Researcher: How does a small helical binder cover a surface where greasy side chains lie among charges and exposed backbone, burying the former without stranding the latter? The target is a BFN domain-containing protein from Micrococcales, and the minibinder has 63 residues.

Target sequence: MRLLGVRVRLNAPEHEVLVILDEDAGERSLPIVIGPHEAVAIATVQAGMPMPRPGTHDLLVACVDAAGSGIRQVEITEVRGGTFIAEVVLQNGTRVDSRASDAIAVALRAKVDVWCAEDVLDDAAVVLDVDEDDREHVHLAGTLADDEADERVSEFREFLERVEPEDFSDRDESGS

Starting binder: PSREEIIERMEELLEAVKQFGDEDEIFVAYILLLMIKESDDPLEPYYLVRYLFRFIERIVENR

In silico complex, binder last:
């Protein structure tokens, strides 16, 4: 099955980040629990906000291309004990084992399809039959005038000049 | 400044300007905040705060 929609969602009550993949020709969606770092790797590509330097997934795609191949597609092939297993399929037919999150991040960068085994969809997919009114709602009502926004940004820039790495280890929580 | 103060002021800034970003951009910003809050490594949140601020700057600039 081809999966099309890729969405990253914060499940705040459980402090989990999900990537959600929508079935192309159906109503099923595949939710996969991922780490925050993997979520940023996926979501920054989707937002059109590339990292200043190539990240690991960018470098991986570039290395495969430079070696004279390319990525054909990625496949989510198995789920075992809540862990999703994937493969990166190269143009030459070689299959490389991968975490699902890494495979998705690679697929977005290589602009190739994500496929999912029917057994994985049968086992782990859900139907999101509610319309968008049941999704997490963020009220985007305006709160500031334009000149006030620029002032707040400038104030934070000055504040940030005083921030040091040690400030994130504050409270001296016994150093454990 | 304290870790708590840095996070609080970053949250206040994001809430103040989130209207200028689309849903995907604002969601990335919240994920970066989560990483800052949950990190055990003082270098990681130090660089992530700077990255998130640059991200917010772009949102405001492109409004």
């Amino acid at each position: 099955m081809r999966l099309l929609g890729v969405r990253v969602r914060l499940n705040a009550p459980e402090h989990e980040v999900l990537v959600i993949l929508d079935e192309d020709a159906g109503e099923r969606s595949l939710p996969i629990v991922i780490g925050p770092h993997e979520a940023v790797a996926i979501a920054t590509v989707q937002a059109g906000m590339p990292m200043p330097r190539p990240g690991t997934h960018d470098l991986l795609v570039a290395c495969v291309d430079a070696a004279g191949s390319g990525i054909r597609q990625v496949e989510i092939t198995e789920v075992r004990g809540g862990t999703f297993i994937a493969e990166v399929v190269l143009q030459n037919g070689t299959r490389v084992d991968s975490r699902a999150s890494d495979a998705i991040a690679v697929a977005l960068r290589a602009k190739v399809d994500v496929w999912c085994a029917e057994d994985v969809l049968d086992d782990a997919a859900v139907v999101l039959d509610v319309d968008e009114d049941d999704r997490e709602h963020v009220h985007l009502a305006g709160t500031l005038a334009d000149d006030e926004a620029d002032e707040r940004v400038s104030e934070f820039r000055e504040f940030l000049e005083r921030v040091e790495p040690e400030d994130f280890s504050d409270r001296d929580e016994s150093g454990s | 400044p304290s870790r708590e103060e840095i996070i609080e002021r970053m949250e206040e800034l994001l809430e103040a300007v989130k209207q200028f970003g689309d849903e995907d951009e604002i969601f990335v910003a919240y994920i970066l905040l989560l990483m800052i809050k949950e990190s055990d490594d003082p270098l990681e949140p130090y660089y992530l705060v700077r990255y998130l601020f640059r991200f917010i700057e772009r949102i405001v600039e492109n409004r």

Modeller: The structures and binding effects here may be plausible, but all are computed rather than measured. The binder's first and third helices flank target Phe156, Phe159 and Phe168, while its second lies along target Pro36 to Thr44. Each variant is compared with the reference, the best design so far.

Researcher: What does E23D/D24N/F55L do? Binder Glu23 forms a salt bridge with target Arg135, Asp24 has no stable partner, and Phe55 rests on target Met49.

Modeller: The calculation is indifferent. Asp23 loses the bridge, Asn24 grazes target Gln46, and Leu55 keeps the methionine contact. The bridge may be dispensable.

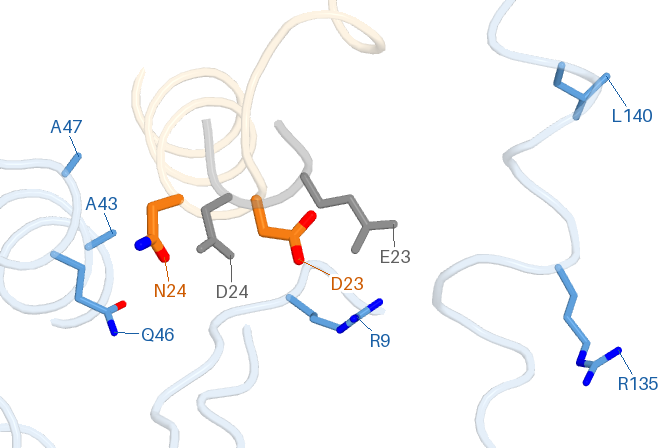
E23D/D24N near target Arg135 and Gln46, with old side chains gray, new ones orange and target residues blue. Throughout, dashed lines are the polar contacts of just the one model drawn; the description keeps to bonds found in a majority of the models.

Researcher: And L13A/L43V/F55L? Leu13 touches target Arg152, Val153 and Phe156, Leu43 meets target Pro165, and Phe55 meets target Met49.

Modeller: It comes out level with the reference. Ala13 keeps only target Phe156, Val43 lets go, and Leu55 holds its contact. Binder Ala16 now reaches target Arg152, perhaps compensating.

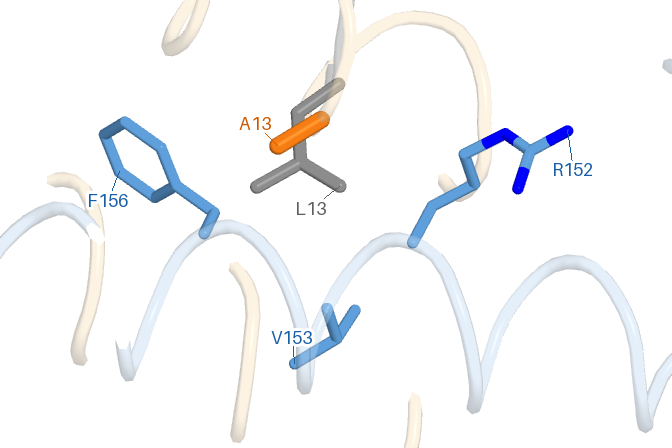
L13A beside target Arg152, Val153 and Phe156.

Researcher: What about D24N/L34M, where neither original residue has a lasting target contact?

Modeller: The calculation shows no real preference. Asn24 hydrogen-bonds to the backbone of target Val8, Arg9 and Leu10, and Met34 reaches target Pro36. Binder Met35 loses that proline, so gains and losses may cancel.

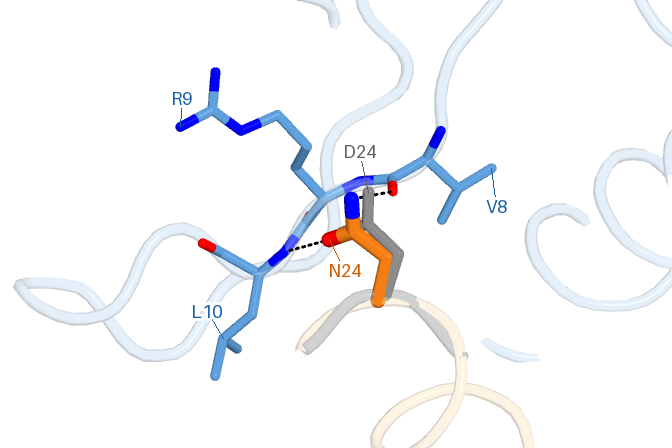
D24N by target Val8, Arg9 and Leu10, with the old binder overlaid on the new pose.

Researcher: In Q19R/R58K, Gln19 starts out hydrogen-bonded to the backbone of target Leu144, and Arg58 lies against target Met49. What happens?

Modeller: Essentially no change. Arg19 keeps the bond and adds a salt bridge to target Asp146, while Lys58 only skims the methionine. Water competes for surface charges, which may limit the bridge's value.

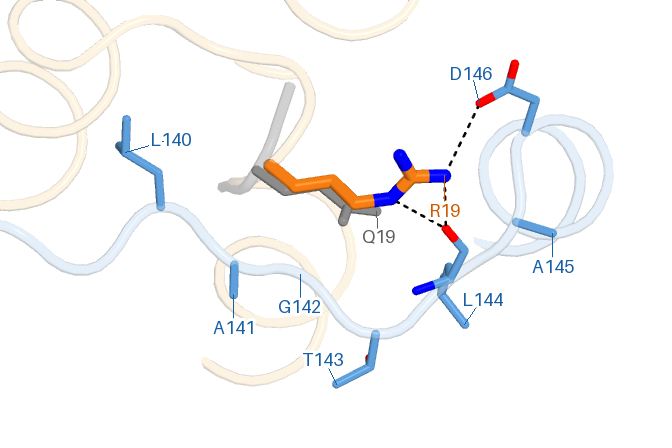
Q19R with target Ala141, Gly142, Leu144 and Asp146.

Researcher: How about E15D/R58Y? Glu15 has no steady partner, and Arg58 touches target Met49.

Modeller: It is neither favored nor disfavored. Asp15 stays free, while Tyr58 covers target Ala47 through Pro50 and bonds to the alanine's backbone. The contacts don't explain why this brings no gain.

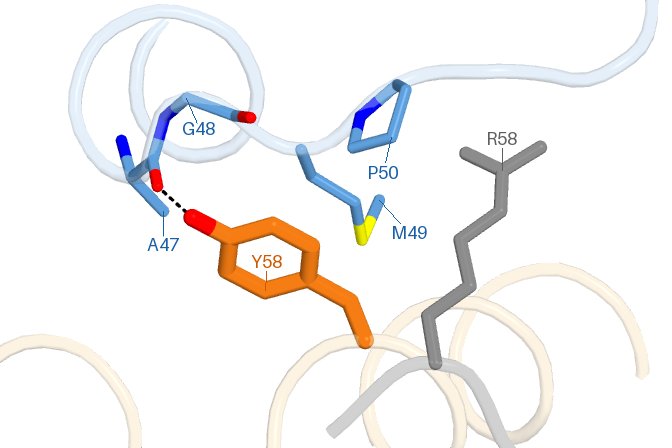
R58Y alongside target Ala47, Gly48, Met49 and Pro50.

Researcher: Consider V28F/F53L. Val28 sits on target Ala43 and Thr44, and Phe53 on target Val153, Phe156, Arg157 and Leu160.

Modeller: The calculation rates it about even. Phe28 extends to target Ala47 and Met49, while Leu53 gives up target Val153. Extra burial on one helix may offset less on another.

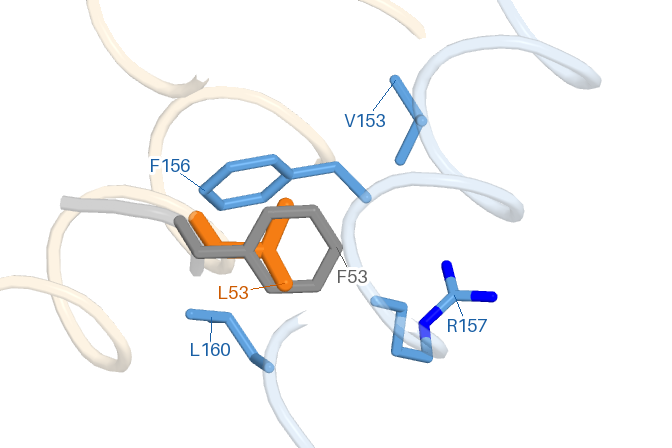
F53L among target Val153, Phe156, Arg157 and Leu160.

Researcher: And E15Y/I31M? Glu15 is free of the target, whereas Ile31 nestles among target Leu10, Val17, Pro36 and Val40.

Modeller: Roughly a tie. Tyr15 finds no partner, and Met31 retains only the proline. Binder Tyr51 gains a backbone hydrogen bond at target Met49, possibly making up the difference.

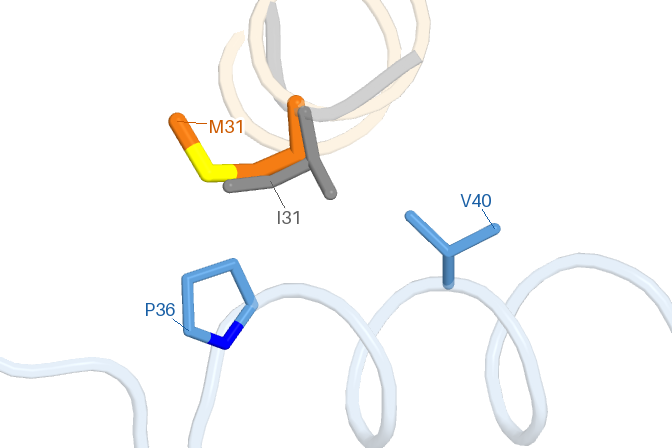
I31M near target Pro36 and Val40, with the old binder overlaid on the new pose.

Researcher: What of A16L/L34M/P45A? Ala16 grazes target Leu144 and Arg152, Leu34 has no stable contact, and Pro45 meets target Phe168.

Modeller: The prediction hardly moves. Leu16 reaches target Ala149, Met34 touches target Pro36, and Ala45 keeps the phenylalanine. These additions may be too peripheral to matter.

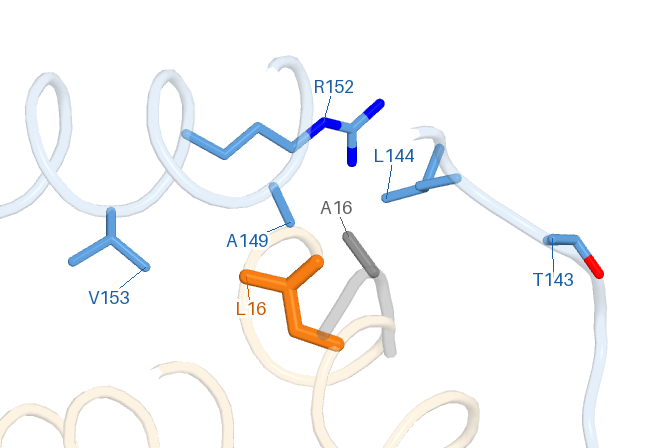
A16L near target Leu144, Ala149 and Arg152.

Researcher: Take E4W/Y46L/R50F. Glu4 brushes target Arg171, Tyr46 lies across target Val163, Glu164, Pro165 and Phe168, and Arg50 bonds to the backbone of target Leu160 and Val163.

Modeller: This variant is disfavored by the calculation. It cannot be placed reliably on the target, so its contacts are unknown. Removing both a broad ring and arginine's hydrogen-bond donors is a plausible cause, though no swap is isolated.

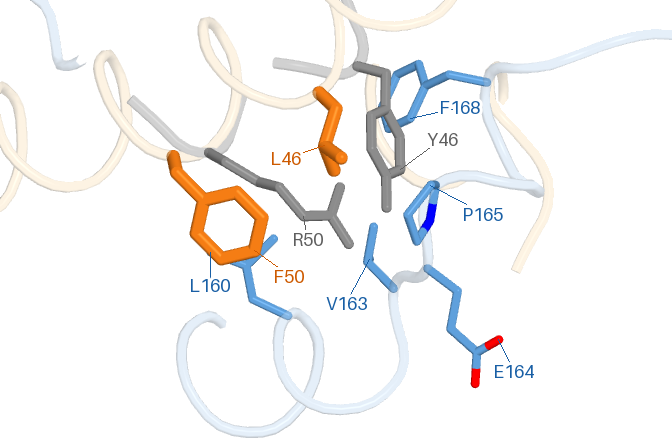
Y46L/R50F with target Leu160, Val163, Pro165 and Phe168.

Researcher: How does R9V/V60F fare? Binder Arg9 lies against target Phe156 and Phe159, and Val60 against target Val153.

Modeller: The calculation disfavors it. Val9 still meets both rings and Phe60 adds target Ala149, but binder Arg63 loses its bond to the backbone of target Asp146. Valine may cover the rings less well, or the bulky phenylalanine may displace the binder's tail.

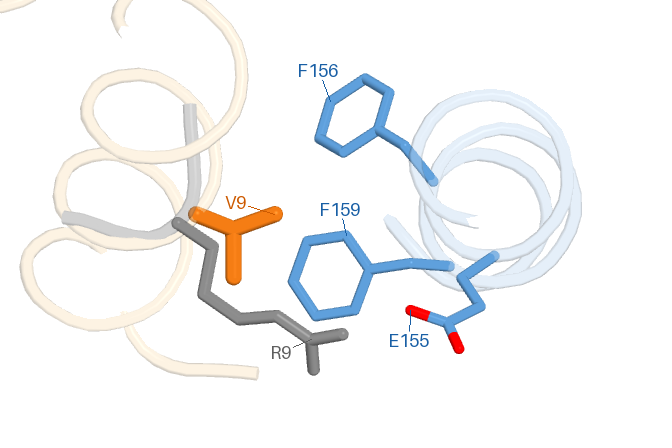
R9V beside target Glu155, Phe156 and Phe159.

Researcher: And V28L/I31L/L34M? Val28 touches target Ala43 and Thr44, Ile31 touches target Leu10, Val17, Pro36 and Val40, and Leu34 is unengaged.

Modeller: It is strongly favored by the calculation and becomes the reference, carrying all three swaps forward. Leu28 keeps the same partners, Leu31 settles on target Pro36, Ala39 and Val40, and Met34 meets the proline. Binder Tyr51 also bonds to the backbone of target Met49. Leucine suits a helix better than beta-branched valine or isoleucine, and may fit the opposing helix more closely. L34M brings no gain in earlier combinations, which points tentatively to the leucines.

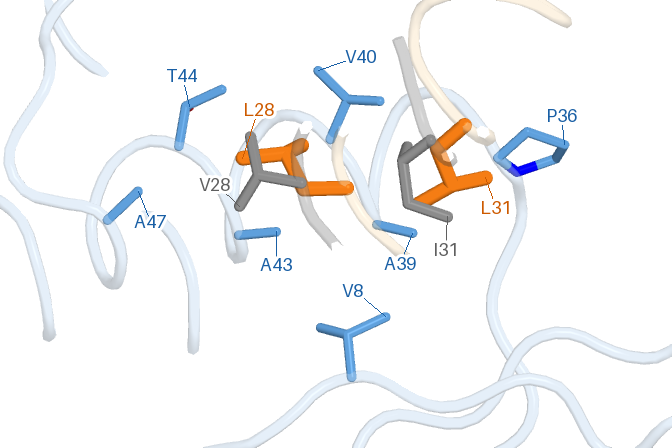
V28L/I31L against target Pro36, Ala39, Val40, Ala43 and Thr44.

Researcher: From there, what does M34L/D40A do? Met34 touches target Pro36, and binder Asp40 now pairs with target Arg171.

Modeller: It makes no appreciable difference. Leu34 only brushes the proline and Ala40 loses the salt bridge, suggesting that neither interaction underlies the preceding gain. The reference keeps Met34 and Asp40.

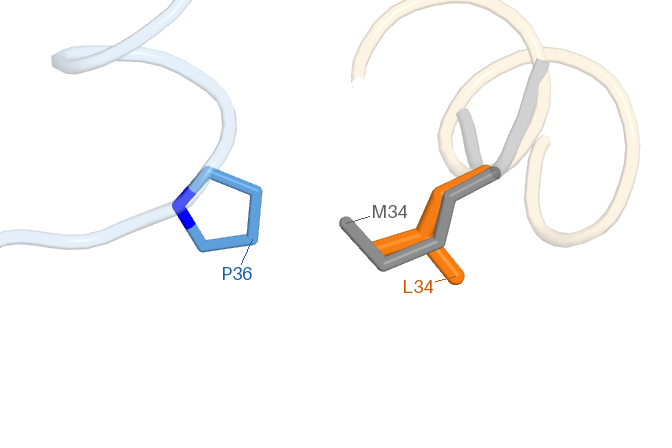
M34L next to target Pro36.

Researcher: What about M10F/M35Y/R50V? Met10 contacts target Phe156, Met35 contacts target His37 and Val40, and Arg50 bonds to the backbone of target Leu160 and Val163.

Modeller: That combination is disfavored. Phe10 keeps its partner, Tyr35 hydrogen-bonds to the histidine but leaves the valine, and Val50 has no steady contact. Both variants replacing Arg50 fall behind, so its backbone bonds probably matter, although each includes other swaps.

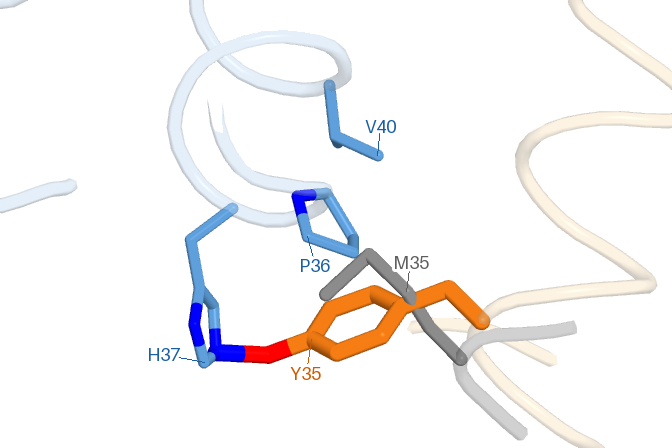
M35Y with target Pro36, His37 and Val40.

Researcher: And I6V/L31V/E57L? Ile6 sits among target Phe159, Val163 and Phe168, Leu31 covers target Pro36, Ala39 and Val40, and Glu57 pairs with target Arg157.

Modeller: The calculation strongly disfavors it. Val6 keeps the same neighbors, Val31 holds only target Val40, and Leu57 trades the salt bridge for contact with target Val153. Looser packing by shorter side chains and the missing charge pair could both contribute.

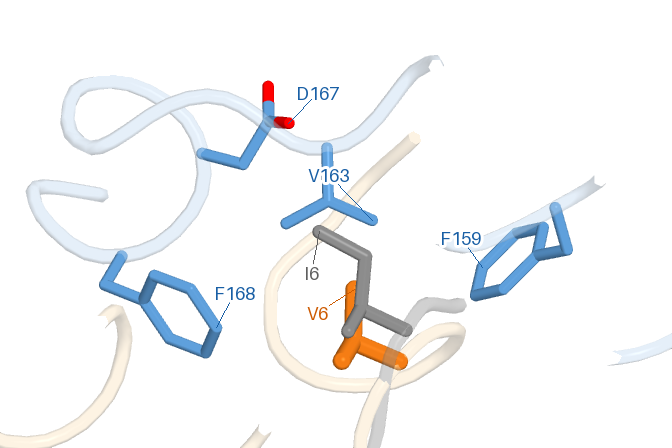
I6V among target Phe159, Val163 and Phe168.

Researcher: Consider R3N/L32M/Y46M. Arg3 bonds to the backbone of target Asp167 and Phe168 and leans on that ring, close to the like charge of target Arg171. Leu32 touches target Val40, and Tyr46 spans target Val163 to Pro165 plus Phe168.

Modeller: It is disfavored by a wide margin. Asn3 merely grazes target Arg171, Met32 scarcely reaches target Val40, and Met46 keeps only target Val163. A weaker modelled grip around target Pro165 and Phe168 is a likely cause.

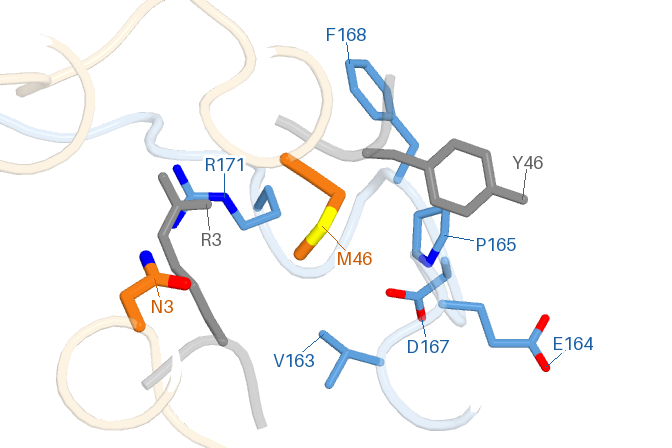
R3N/Y46M near target Val163, Pro165, Phe168 and Arg171.

Researcher: How about R3V/D22E/D24L? Arg3 has those same contacts, and neither aspartate has a stable partner.

Modeller: This is heavily disfavored by the calculation. Val3 touches target Phe168 but loses the backbone bonds, Glu22 stays free, and Leu24 meets target Gln46 and Ala47. Both Arg3 replacements lose those bonds, which suggests they matter without clearing the accompanying swaps.

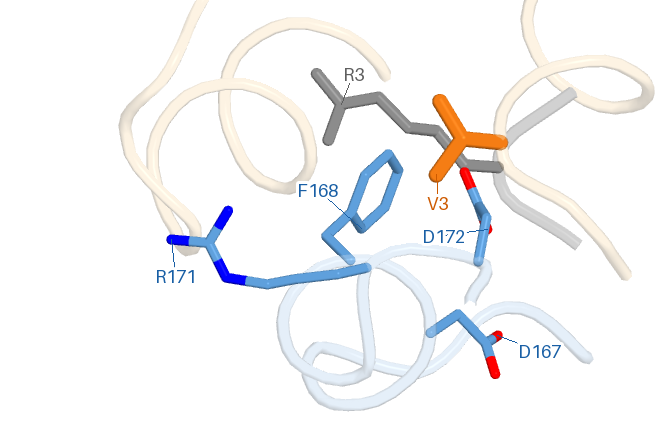
R3V beside target Asp167, Phe168 and Arg171.

Researcher: And E25Q/Y51M? Glu25 has no steady contact, while Tyr51 touches target Thr44, Met49 and Met51 and bonds to the Met49 backbone.

Modeller: The calculation favors it, making it the reference. Gln25 reaches target Ala47 and Met49, as does binder Leu28, while the binder's new Met51 touches only the target's Met51. Removing a charge and a bulky ring may let the second helix settle against this largely nonpolar patch, but the two effects cannot be separated.

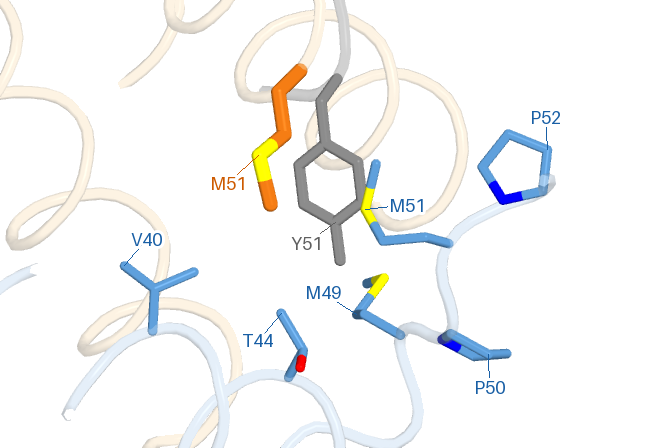
Y51M near target Thr44, Met49, Met51 and Pro52.

Researcher: Which design is best overall?

Modeller: The one carrying E25Q/V28L/I31L/L34M/Y51M. It is strongly favored over the start, and its interface is predicted with confidence.

Final binder: PSREEIIERMEELLEAVKQFGDEDQIFLAYLLLMMIKESDDPLEPYYLVRMLFRFIERIVENR

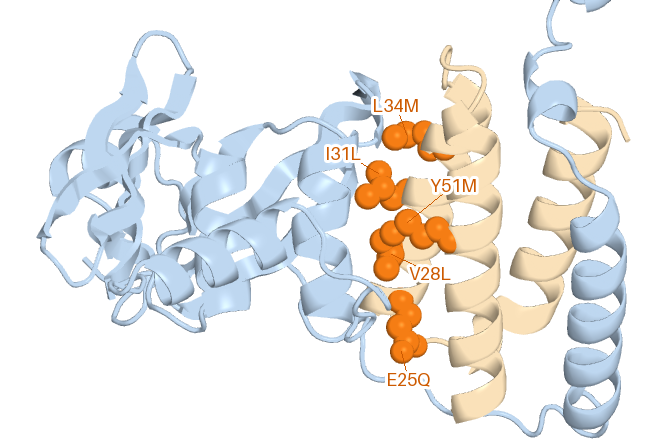
The final complex, with the target pale blue, the binder pale orange and side chains that differ from the start as orange spheres.

Researcher: So what does this target want from a binder?

Modeller: The predictions favor close nonpolar packing in two regions, though grouped swaps leave individual roles uncertain. Along target Pro36 to Met51, they favor leucines at binder positions 28 and 31, with neutral Gln25 and flexible Met51. Around target Phe156 to Phe168, they favor keeping binder Ile6 and the broad Tyr46 ring, supported by Arg9 against the aromatic rings, Arg50 bonding to backbone, and Glu57 pairing with target Arg157. Binder Arg3 also seems worth keeping, although in the final design it rests on target Phe168 without its earlier backbone bonds.

Variants that shorten these side chains or strip their polar groups tend to be disfavored, while extra hydrogen bonds or salt bridges at the rim bring no evident gain. What the predictions favor is a snug hydrophobic fit with those polar anchors left in place.